# Side-chain replacements in a minibinder against a *Pseudomonas aeruginosa* GlcG/HbpS family heme-binding protein

Target sequence: MKSTFARQLNSRRAQAFTLALALSTGASAANDRQPGITSVPRLSAEMAQQAVTAAVLACRKEGWKVTASVVNPDGVLQAALRDDGAGPHTVSFSYRKAYSAASYMVDTLKLDQEVQRTPDIQSLRGADETLILGGGIPIRNGAQLIAAIGVSGTPSATIDDRCAQAGIAAIDSALR

Starting binder, 78 residues: MTEEEFMKEIAKPDSKSLEERKKLADEIAVQLKEAFEKNGKPEKAYEVAVKEMKEAIEQEDYVKAKSDFISALEYAFQ

Backbone model:
């Protein structure tokens, strides 16, 4: 029991009731939380597949062969699509951008800015599975992280980021 | 200038005016062109890479410009 709620019940009138009210805990918490179990909303597999497809097609329309990857909130790969002729390294790079966006809950361009202006955390650039370059974007439902997308293979991190945005835009109606 | 020097200097905090950073971009674009040509990459890809990097500099988003340069260099060598 949280001490704040018990304190309100222990005010002037509740001293005789405190023992009885402490025993009736089932009504307030039964469906919100089990103390040892948590739930994490996640983007569906179908929407992850649509997002990577839309990102690849958006870049292809601009003349670029890319890989797009979607990870769940735990940074585990959920879907990927490598366009015909995208460099093999783009599979890893798109995943690592998505992983970075999910892990830090921020666009990898914005994360790059934070790391650049904070010399003491430059070592984050070398952390396993991370890649702090433009093209990684969290996927949210409201404030809730539900996935992240990463794109790699264009001659510009700005274009990679734009393709990632197109992937998110393609599934936006399913998230509203 | 070298690629390493550009990456160190373009987004270095409180170090250079916008005009000085534009000059760095002009200088490194020469190196990018050589890298693209040496590795057989299309001239249009080079032009797009430089355009995006320079647009980021015009927006005074020098970290984005650095990110664009790194992506351009990676593309040239893939």
């Amino acid at each position: 029991m949280k001490s704040t709620f018990a304190r309100q019940l222990n005010s002037r009138r509740a001293q005789a009731f405190t023992l009885a009210l402490a025993l009736s805990t089932g009504a307030s918490a039964a469906n919100d939380r089990q103390p040892g179990i948590t739930s994490v909303p996640r983007l569906s597999a179908e929407m992850a597949q649509q997002a990577v497809t839309a990102a690849v097609l958006a870049c292809r329309k601009e003349g670029w062969k890319v890989t797009a990857s979607v990870v769940n909130p735990d940074g585990v790969l959920q879907a990927a699509l490598r366009d015909d002729g995208a460099g093999p390294h783009t599979v890893s790079f798109s995943y690592r951008k998505a992983y970075s966006a999910a892990s830090y809950m921020v666009d990898t361009l914005k994360l790059d800015q934070e790391v650049q202006r904070t010399p003491d955390i430059q070592s984050l650039r070398g952390a396993d599975e991370t890649l702090i370059l433009g093209g990684g974007i969290p996927i949210r439902n409201g404030a809730q992280l539900i996935a992240a997308i990463g794109v790699s293979g264009t001659p510009s991190a700005t274009i990679d980021d734009r393709c990632a945005q197109a992937g998110i835009a393609a599934i936006d109606s399913a998230l509203r | 200038m070298t690629e390493e020097e550009f990456m160190k200097e373009i987004a270095k905090p409180d170090s250079k005016s916008l005009e000085e950073r534009k000059k760095l971009a002009d200088e490194i674009a020469v190196q990018l062109k050589e890298a693209f040509e040496k590795n057989g990459k299309p001239e249009k890809a080079y032009e797009v890479a430089v355009k995006e990097m320079k647009e980021a500099i015009e927006q005074e988003d020098y970290v984005k410009a650095k990110s664009d340069f790194i992506s351009a260099l990676e593309y040239a060598f893939q």

The site on this heme-binding protein centred on the target's Thr154 to Ile159, where a loop runs into a helix. Around it lay the target's Trp64, His89, Phe93, Leu133 and Gly134, and a helical face bearing Leu109, Asp112, Gln113 and Gln116. The binder met this surface mainly with its fourth helix, supported by its third.

All structures and outcomes were computed, and none was measured in the laboratory. Each trial was built on and compared with the baseline, the best design up to that point.

## Trial 1

Glutamine in place of both Lys66 and Asp68 was predicted to be severely detrimental to binding. Binder Lys66 had formed a salt bridge with target Asp112, while binder Asp68 had hydrogen-bonded to target Ser156, Ala157 and Thr158. The variant could not be placed reliably. Glutamine cannot form the salt bridge and may have been too long at position 68.

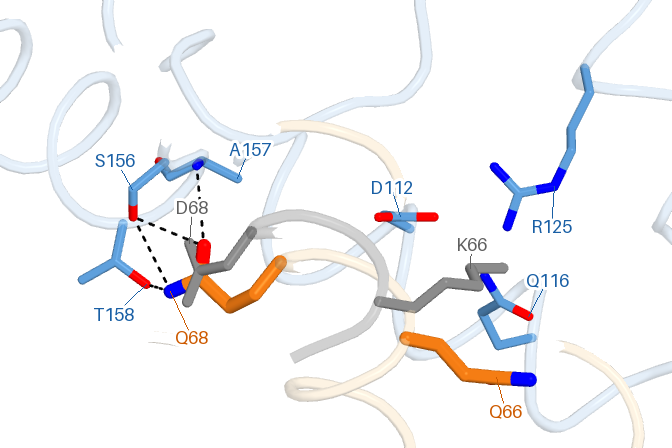
Glutamine in place of Lys66 and Asp68 near target Asp112 and Ser156 to Thr158, with old side chains gray, new ones orange and target residues blue. These views use one predicted model apiece and draw its polar contacts as dashes; the text counts only contacts that most of the models share.

## Trial 2

With alanine in place of Glu52 and glutamate in place of Val63, the binder was expected to bind far less tightly. Binder Glu52 had rested against target Ser156 and Ile159, and binder Val63 against target Asp112, Gln113 and Gln116. No dependable complex emerged, perhaps because alanine offered less surface and glutamate brought a negative charge beside target Asp112.

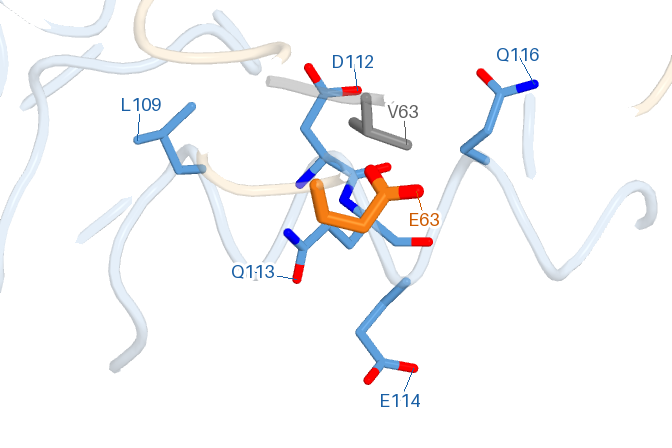
Glutamate in place of Val63, overlaid on the baseline pose, near target Asp112, Gln113 and Gln116.

## Trial 3

Where leucine stood in place of both Ala11 and Asp68, predicted affinity fell steeply. Binder Ala11, in a loop, had made a backbone hydrogen bond to target Gln116. The variant's position was uncertain, but leucine at 68 could not have supplied aspartate's hydrogen bonds and plausibly left polar target groups without partners.

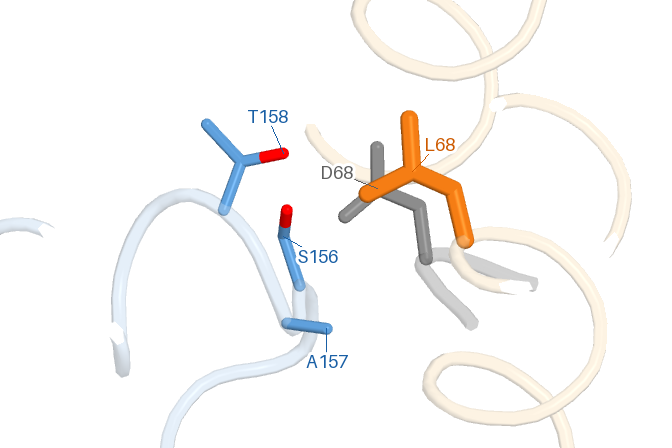
Leucine in place of Asp68, with target Ser156, Ala157 and Thr158.

## Trial 4

The variant with tryptophan in place of Ser71 and lysine in place of Tyr75 was expected to bind much more weakly than the baseline. Binder Ser71 had hydrogen-bonded to the backbone of target Ala157, and binder Tyr75 had lain against target Trp64, Thr154 and Pro155. No credible arrangement was found. Tryptophan may have overfilled serine's space, while lysine lacks tyrosine's flat aromatic face.

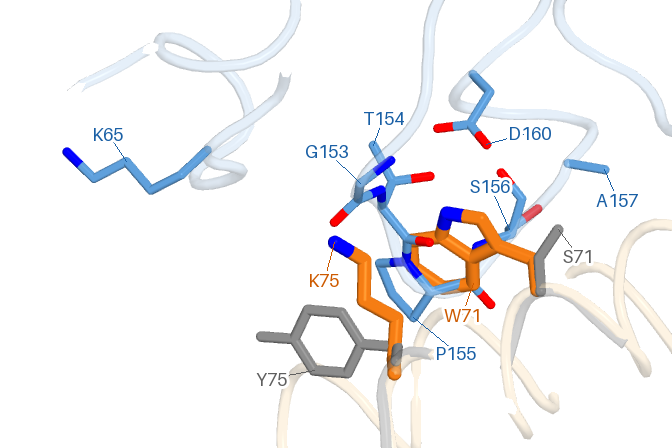
Tryptophan in place of Ser71 and lysine in place of Tyr75, overlaid on the baseline pose, near target Thr154 to Ala157.

## Trial 5

Once proline was put in place of Phe36 and histidine in place of Tyr75, the modelled interaction was badly undermined, and docking became unreliable. Binder Phe36 had only grazed target Pro155, but proline could have disrupted the binder's second helix. Histidine, smaller and more polar than tyrosine, may also have covered target Trp64 and Pro155 less well.

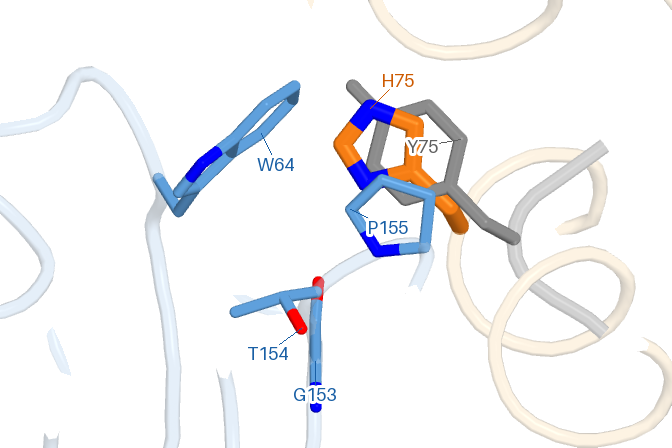
Histidine in place of Tyr75, with target Trp64, Thr154 and Pro155.

## Trial 6

With glutamine in place of Lys12 and valine in place of Ala49, interaction was predicted to be strongly disfavoured. Binder Lys12 had made only marginal contact with target Gln116, whereas binder Ala49, in the third helix, had sat against target Pro155. Branched valine might have crowded that proline, although no trustworthy structure was available to show it.

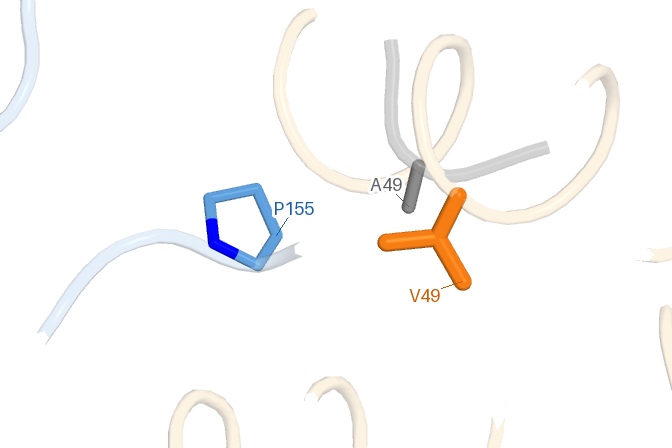
Valine in place of Ala49, with target Pro155.

## Trial 7

Tyrosine in place of Ser67 and serine in place of Asp68 were together predicted to be highly detrimental, leaving the binding mode unresolved. Binder Ser67 had hydrogen-bonded to the backbone of target Gly134, an approach probably too close for tyrosine. Serine at 68 remained polar but may have been too short to reproduce aspartate's bonds.

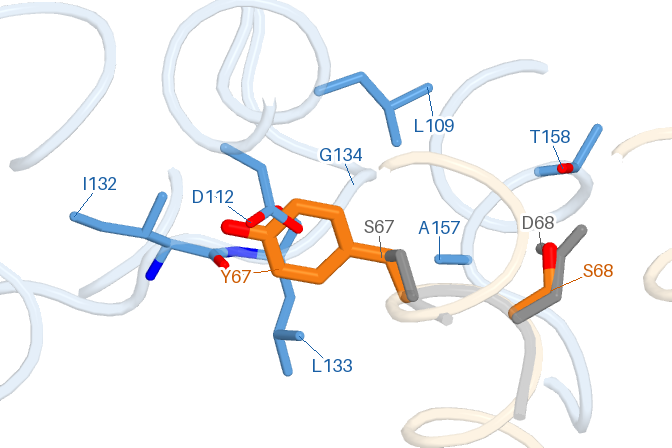
Tyrosine in place of Ser67 and serine in place of Asp68, overlaid on the baseline pose, near target Gly134, Ala157 and Thr158.

## Trial 8

With leucine in place of Val48 and lysine in place of Ser67, the binder was expected to bind much less tightly. Binder Val48 had leaned on target Trp64, and binder Ser67 had reached target Gly134. Both replacements added bulk at existing contacts, which may explain why no convincing complex formed.

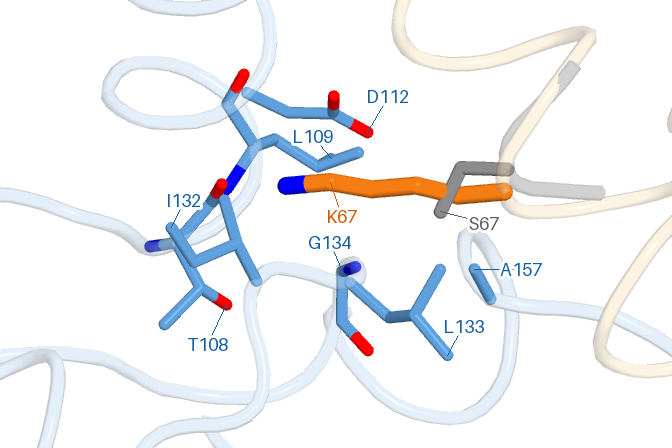
Lysine in place of Ser67, overlaid on the baseline pose, near target Asp112, Leu133 and Gly134.

## Trial 9

Where arginine stood in place of Lys64 and asparagine in place of Gln78, predicted affinity climbed. Binder Lys64 had simply touched target Thr158; arginine hydrogen-bonded to it and also lay against target Leu109, plausibly through its longer reach and broad guanidinium group. Binder Asn78 kept the contact with target His89, while binder Ala11 lost its hydrogen bond to target Gln116. Neither replacement was tested alone, and both entered the baseline.

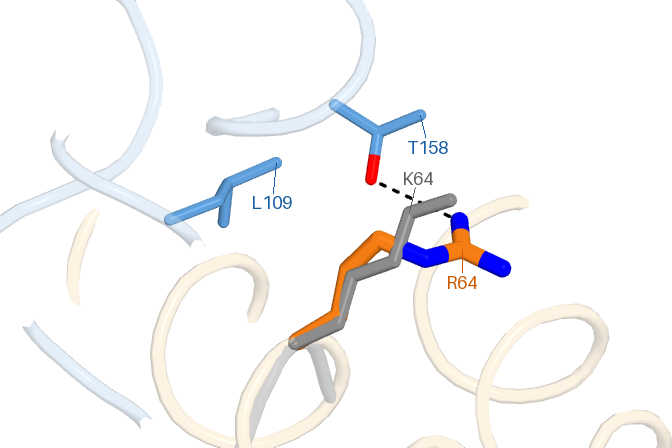
Arginine in place of Lys64, with target Leu109 and Thr158.

## Trial 10

The variant with aspartate in place of Ser71 and tyrosine in place of Asn78 was expected to bind far more weakly. Binder Asp71 retained the backbone bond to target Ala157 but lay near target Asp160, suggesting repulsion between the carboxylates. Binder Tyr78 still met target His89, and binder Asp61 lost a hydrogen bond to target Gln113. The baseline was retained.

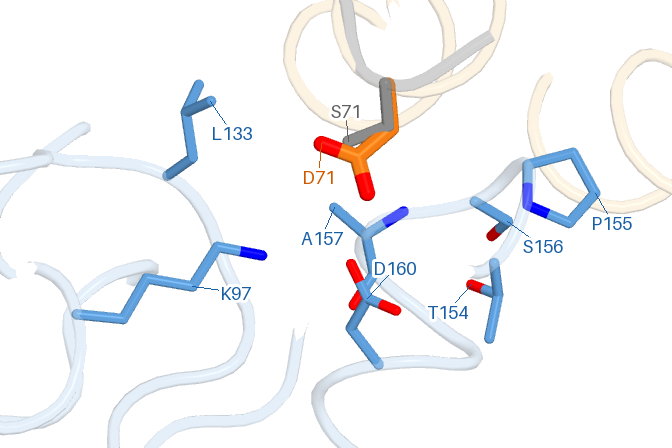
Aspartate in place of Ser71, with target Ser156, Ala157 and Asp160.

## Trial 11

Once glutamine was put in place of Ala11 and threonine in place of Glu52, the predicted interaction was weakened. Binder Gln11 only brushed target Gln116. Binder Thr52 hydrogen-bonded to target Ser156 and touched Thr158 but left Ile159, which binder Val48 now met. Binder Ser71 and Asp61 lost their bonds to target Ala157 and Gln113, losses that may have outweighed the gains. Neither replacement was kept.

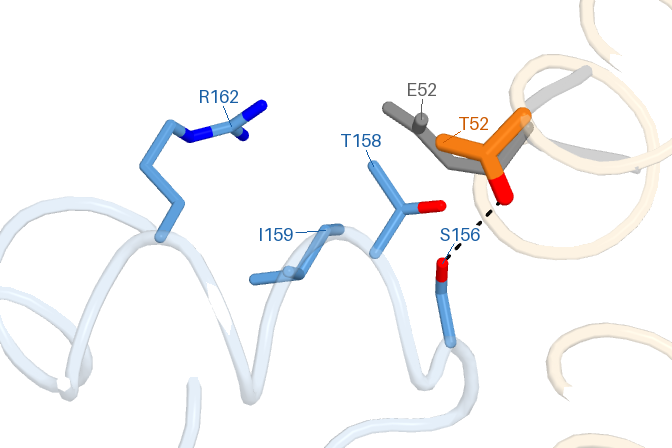
Threonine in place of Glu52, with target Ser156, Thr158 and Ile159.

## Trial 12

With isoleucine in place of Val63 and glutamate in place of Arg64, interaction was predicted to be heavily disfavoured. Binder Ile63 exchanged contact with target Asp112 for Arg117, and binder Glu64 still bonded to target Thr158 but no longer reached Leu109. Binder Ser67 gained a hydrogen bond to target Asp112, yet binder Lys66 lost its salt bridge there. This end of the helix had apparently settled less favourably, and the baseline stood.

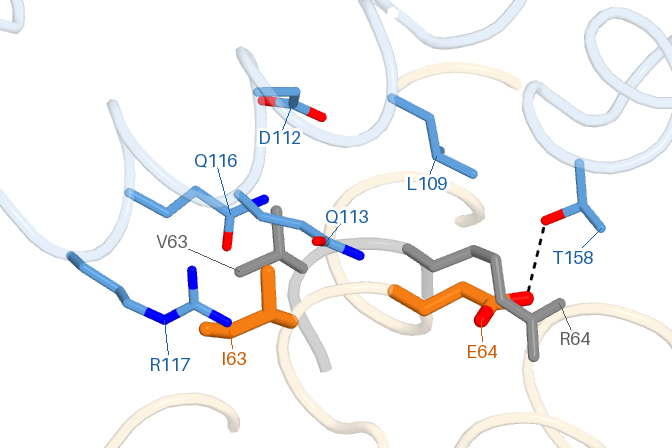
Isoleucine in place of Val63 and glutamate in place of Arg64, with target Leu109, Asp112, Arg117 and Thr158.

## Trial 13

Isoleucine in place of Phe36 and asparagine in place of Asp68 were predicted to be roughly neutral for binding. Binder positions 36 and 49 lost touch with target Pro155. Binder Asn68 preserved aspartate's hydrogen bonds to target Ser156, Ala157 and Thr158, suggesting that length and bonding geometry mattered more there than charge. The pair was not carried forward.

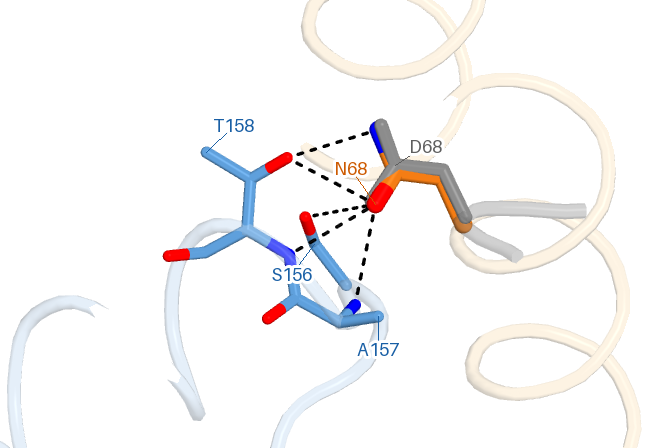
Asparagine in place of Asp68, with target Ser156, Ala157 and Thr158.

## Trial 14

With asparagine in place of both Ser67 and Asp68, the binder was expected to bind more tightly. Binder Asn67 kept the backbone bond to target Gly134, added a bond to Asp112 and nestled against Leu109 and Leu133. Binder Asn68 again preserved its network, and binder Ala49 again left target Pro155. Trial 13 made position 67 the likelier source of the gain, without isolating it. Both asparagines joined the baseline.

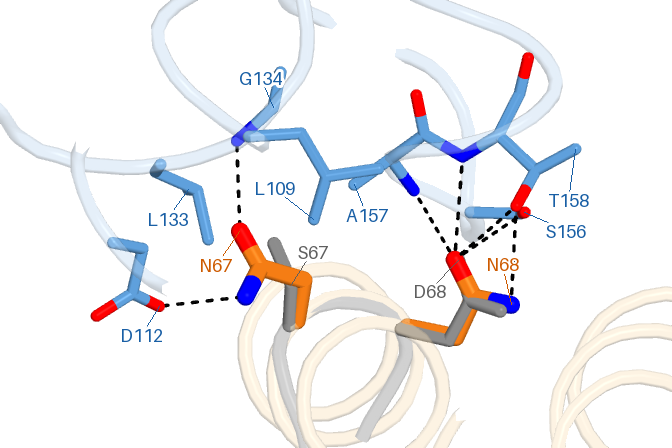
Asparagine in place of Ser67 and Asp68, with target Asp112, Leu133, Gly134 and Ser156 to Thr158.

## Trial 15

Where glutamate stood in place of Arg64 and valine in place of Asn68, predicted affinity dropped sharply, and the binder had no well-defined placement. Both original residues had hydrogen-bonded to target Thr158. Valine's side chain cannot do so, and glutamate had fallen short of target Leu109 in trial 12, so either could have contributed. Both were discarded.

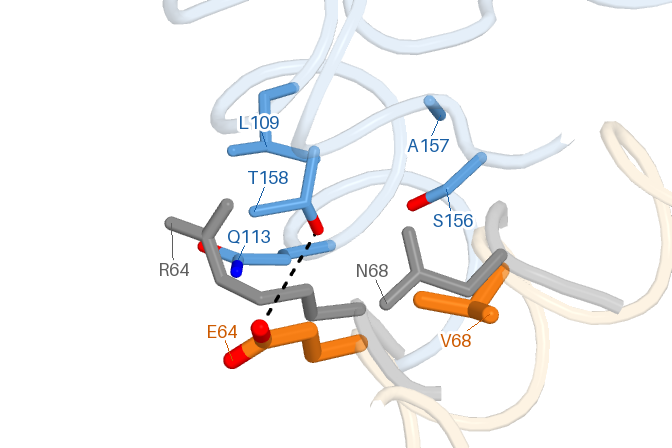
Glutamate in place of Arg64 and valine in place of Asn68, with target Leu109 and Ser156 to Thr158.

## Trial 16

The variant with aspartate in place of Asn67 and glutamine in place of Asn78 was expected to bind about as tightly as the baseline. Binder Asp67 kept its contacts with target Gly134 and Leu133, but lost Leu109 and traded the bond to Asp112 for a like-charge approach. Binder Gln78 still touched target His89. The contacts did not explain this tolerance, and the baseline was unchanged.

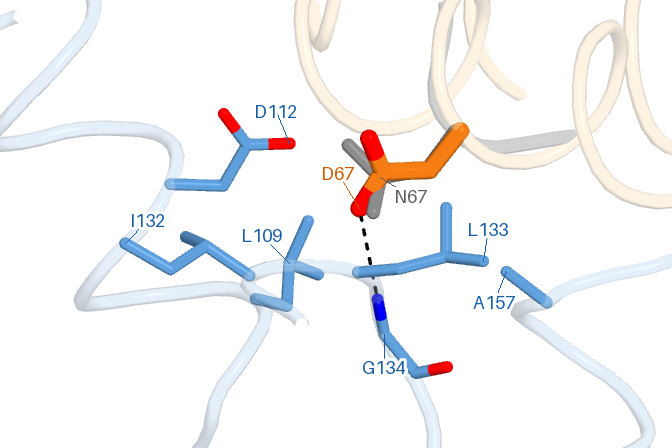
Aspartate in place of Asn67, with target Leu109, Asp112, Leu133 and Gly134.

## The resulting design and the target's preferences

The best design came from trial 14 and carried Arg64, Asn67, Asn68 and Asn78. It was predicted to bind far better than the starting binder, with a confidently modelled interface.

Final sequence: MTEEEFMKEIAKPDSKSLEERKKLADEIAVQLKEAFEKNGKPEKAYEVAVKEMKEAIEQEDYVRAKNNFISALEYAFN

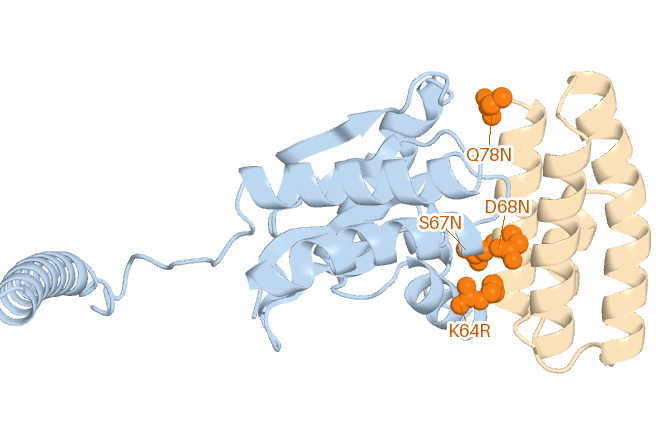
The final complex, with the target pale blue, the binder pale orange and side chains differing from the start as orange spheres.

Because replacements came in pairs, preferences at single positions remained inferences. The predictions favoured compact polar side chains at the centre of the binder's fourth helix: asparagine or aspartate at 68 against target Ser156 to Thr158, the same kinds at 67 against target Gly134, and serine at 71 against target Ala157. Around these, they favoured binder Arg64 reaching target Leu109 and Thr158, binder Val63 and Lys66 beside target Asp112, and binder Tyr75 over target Trp64 and Pro155.

The predictions disfavoured variants with long or bulky side chains at binder positions 67 or 71, and those with nonpolar, longer or shorter ones at 68. Acidic residues at 63, 64 or 71, a larger residue at 49, and loss of Glu52 or Tyr75 likewise appeared only in designs predicted to bind more weakly.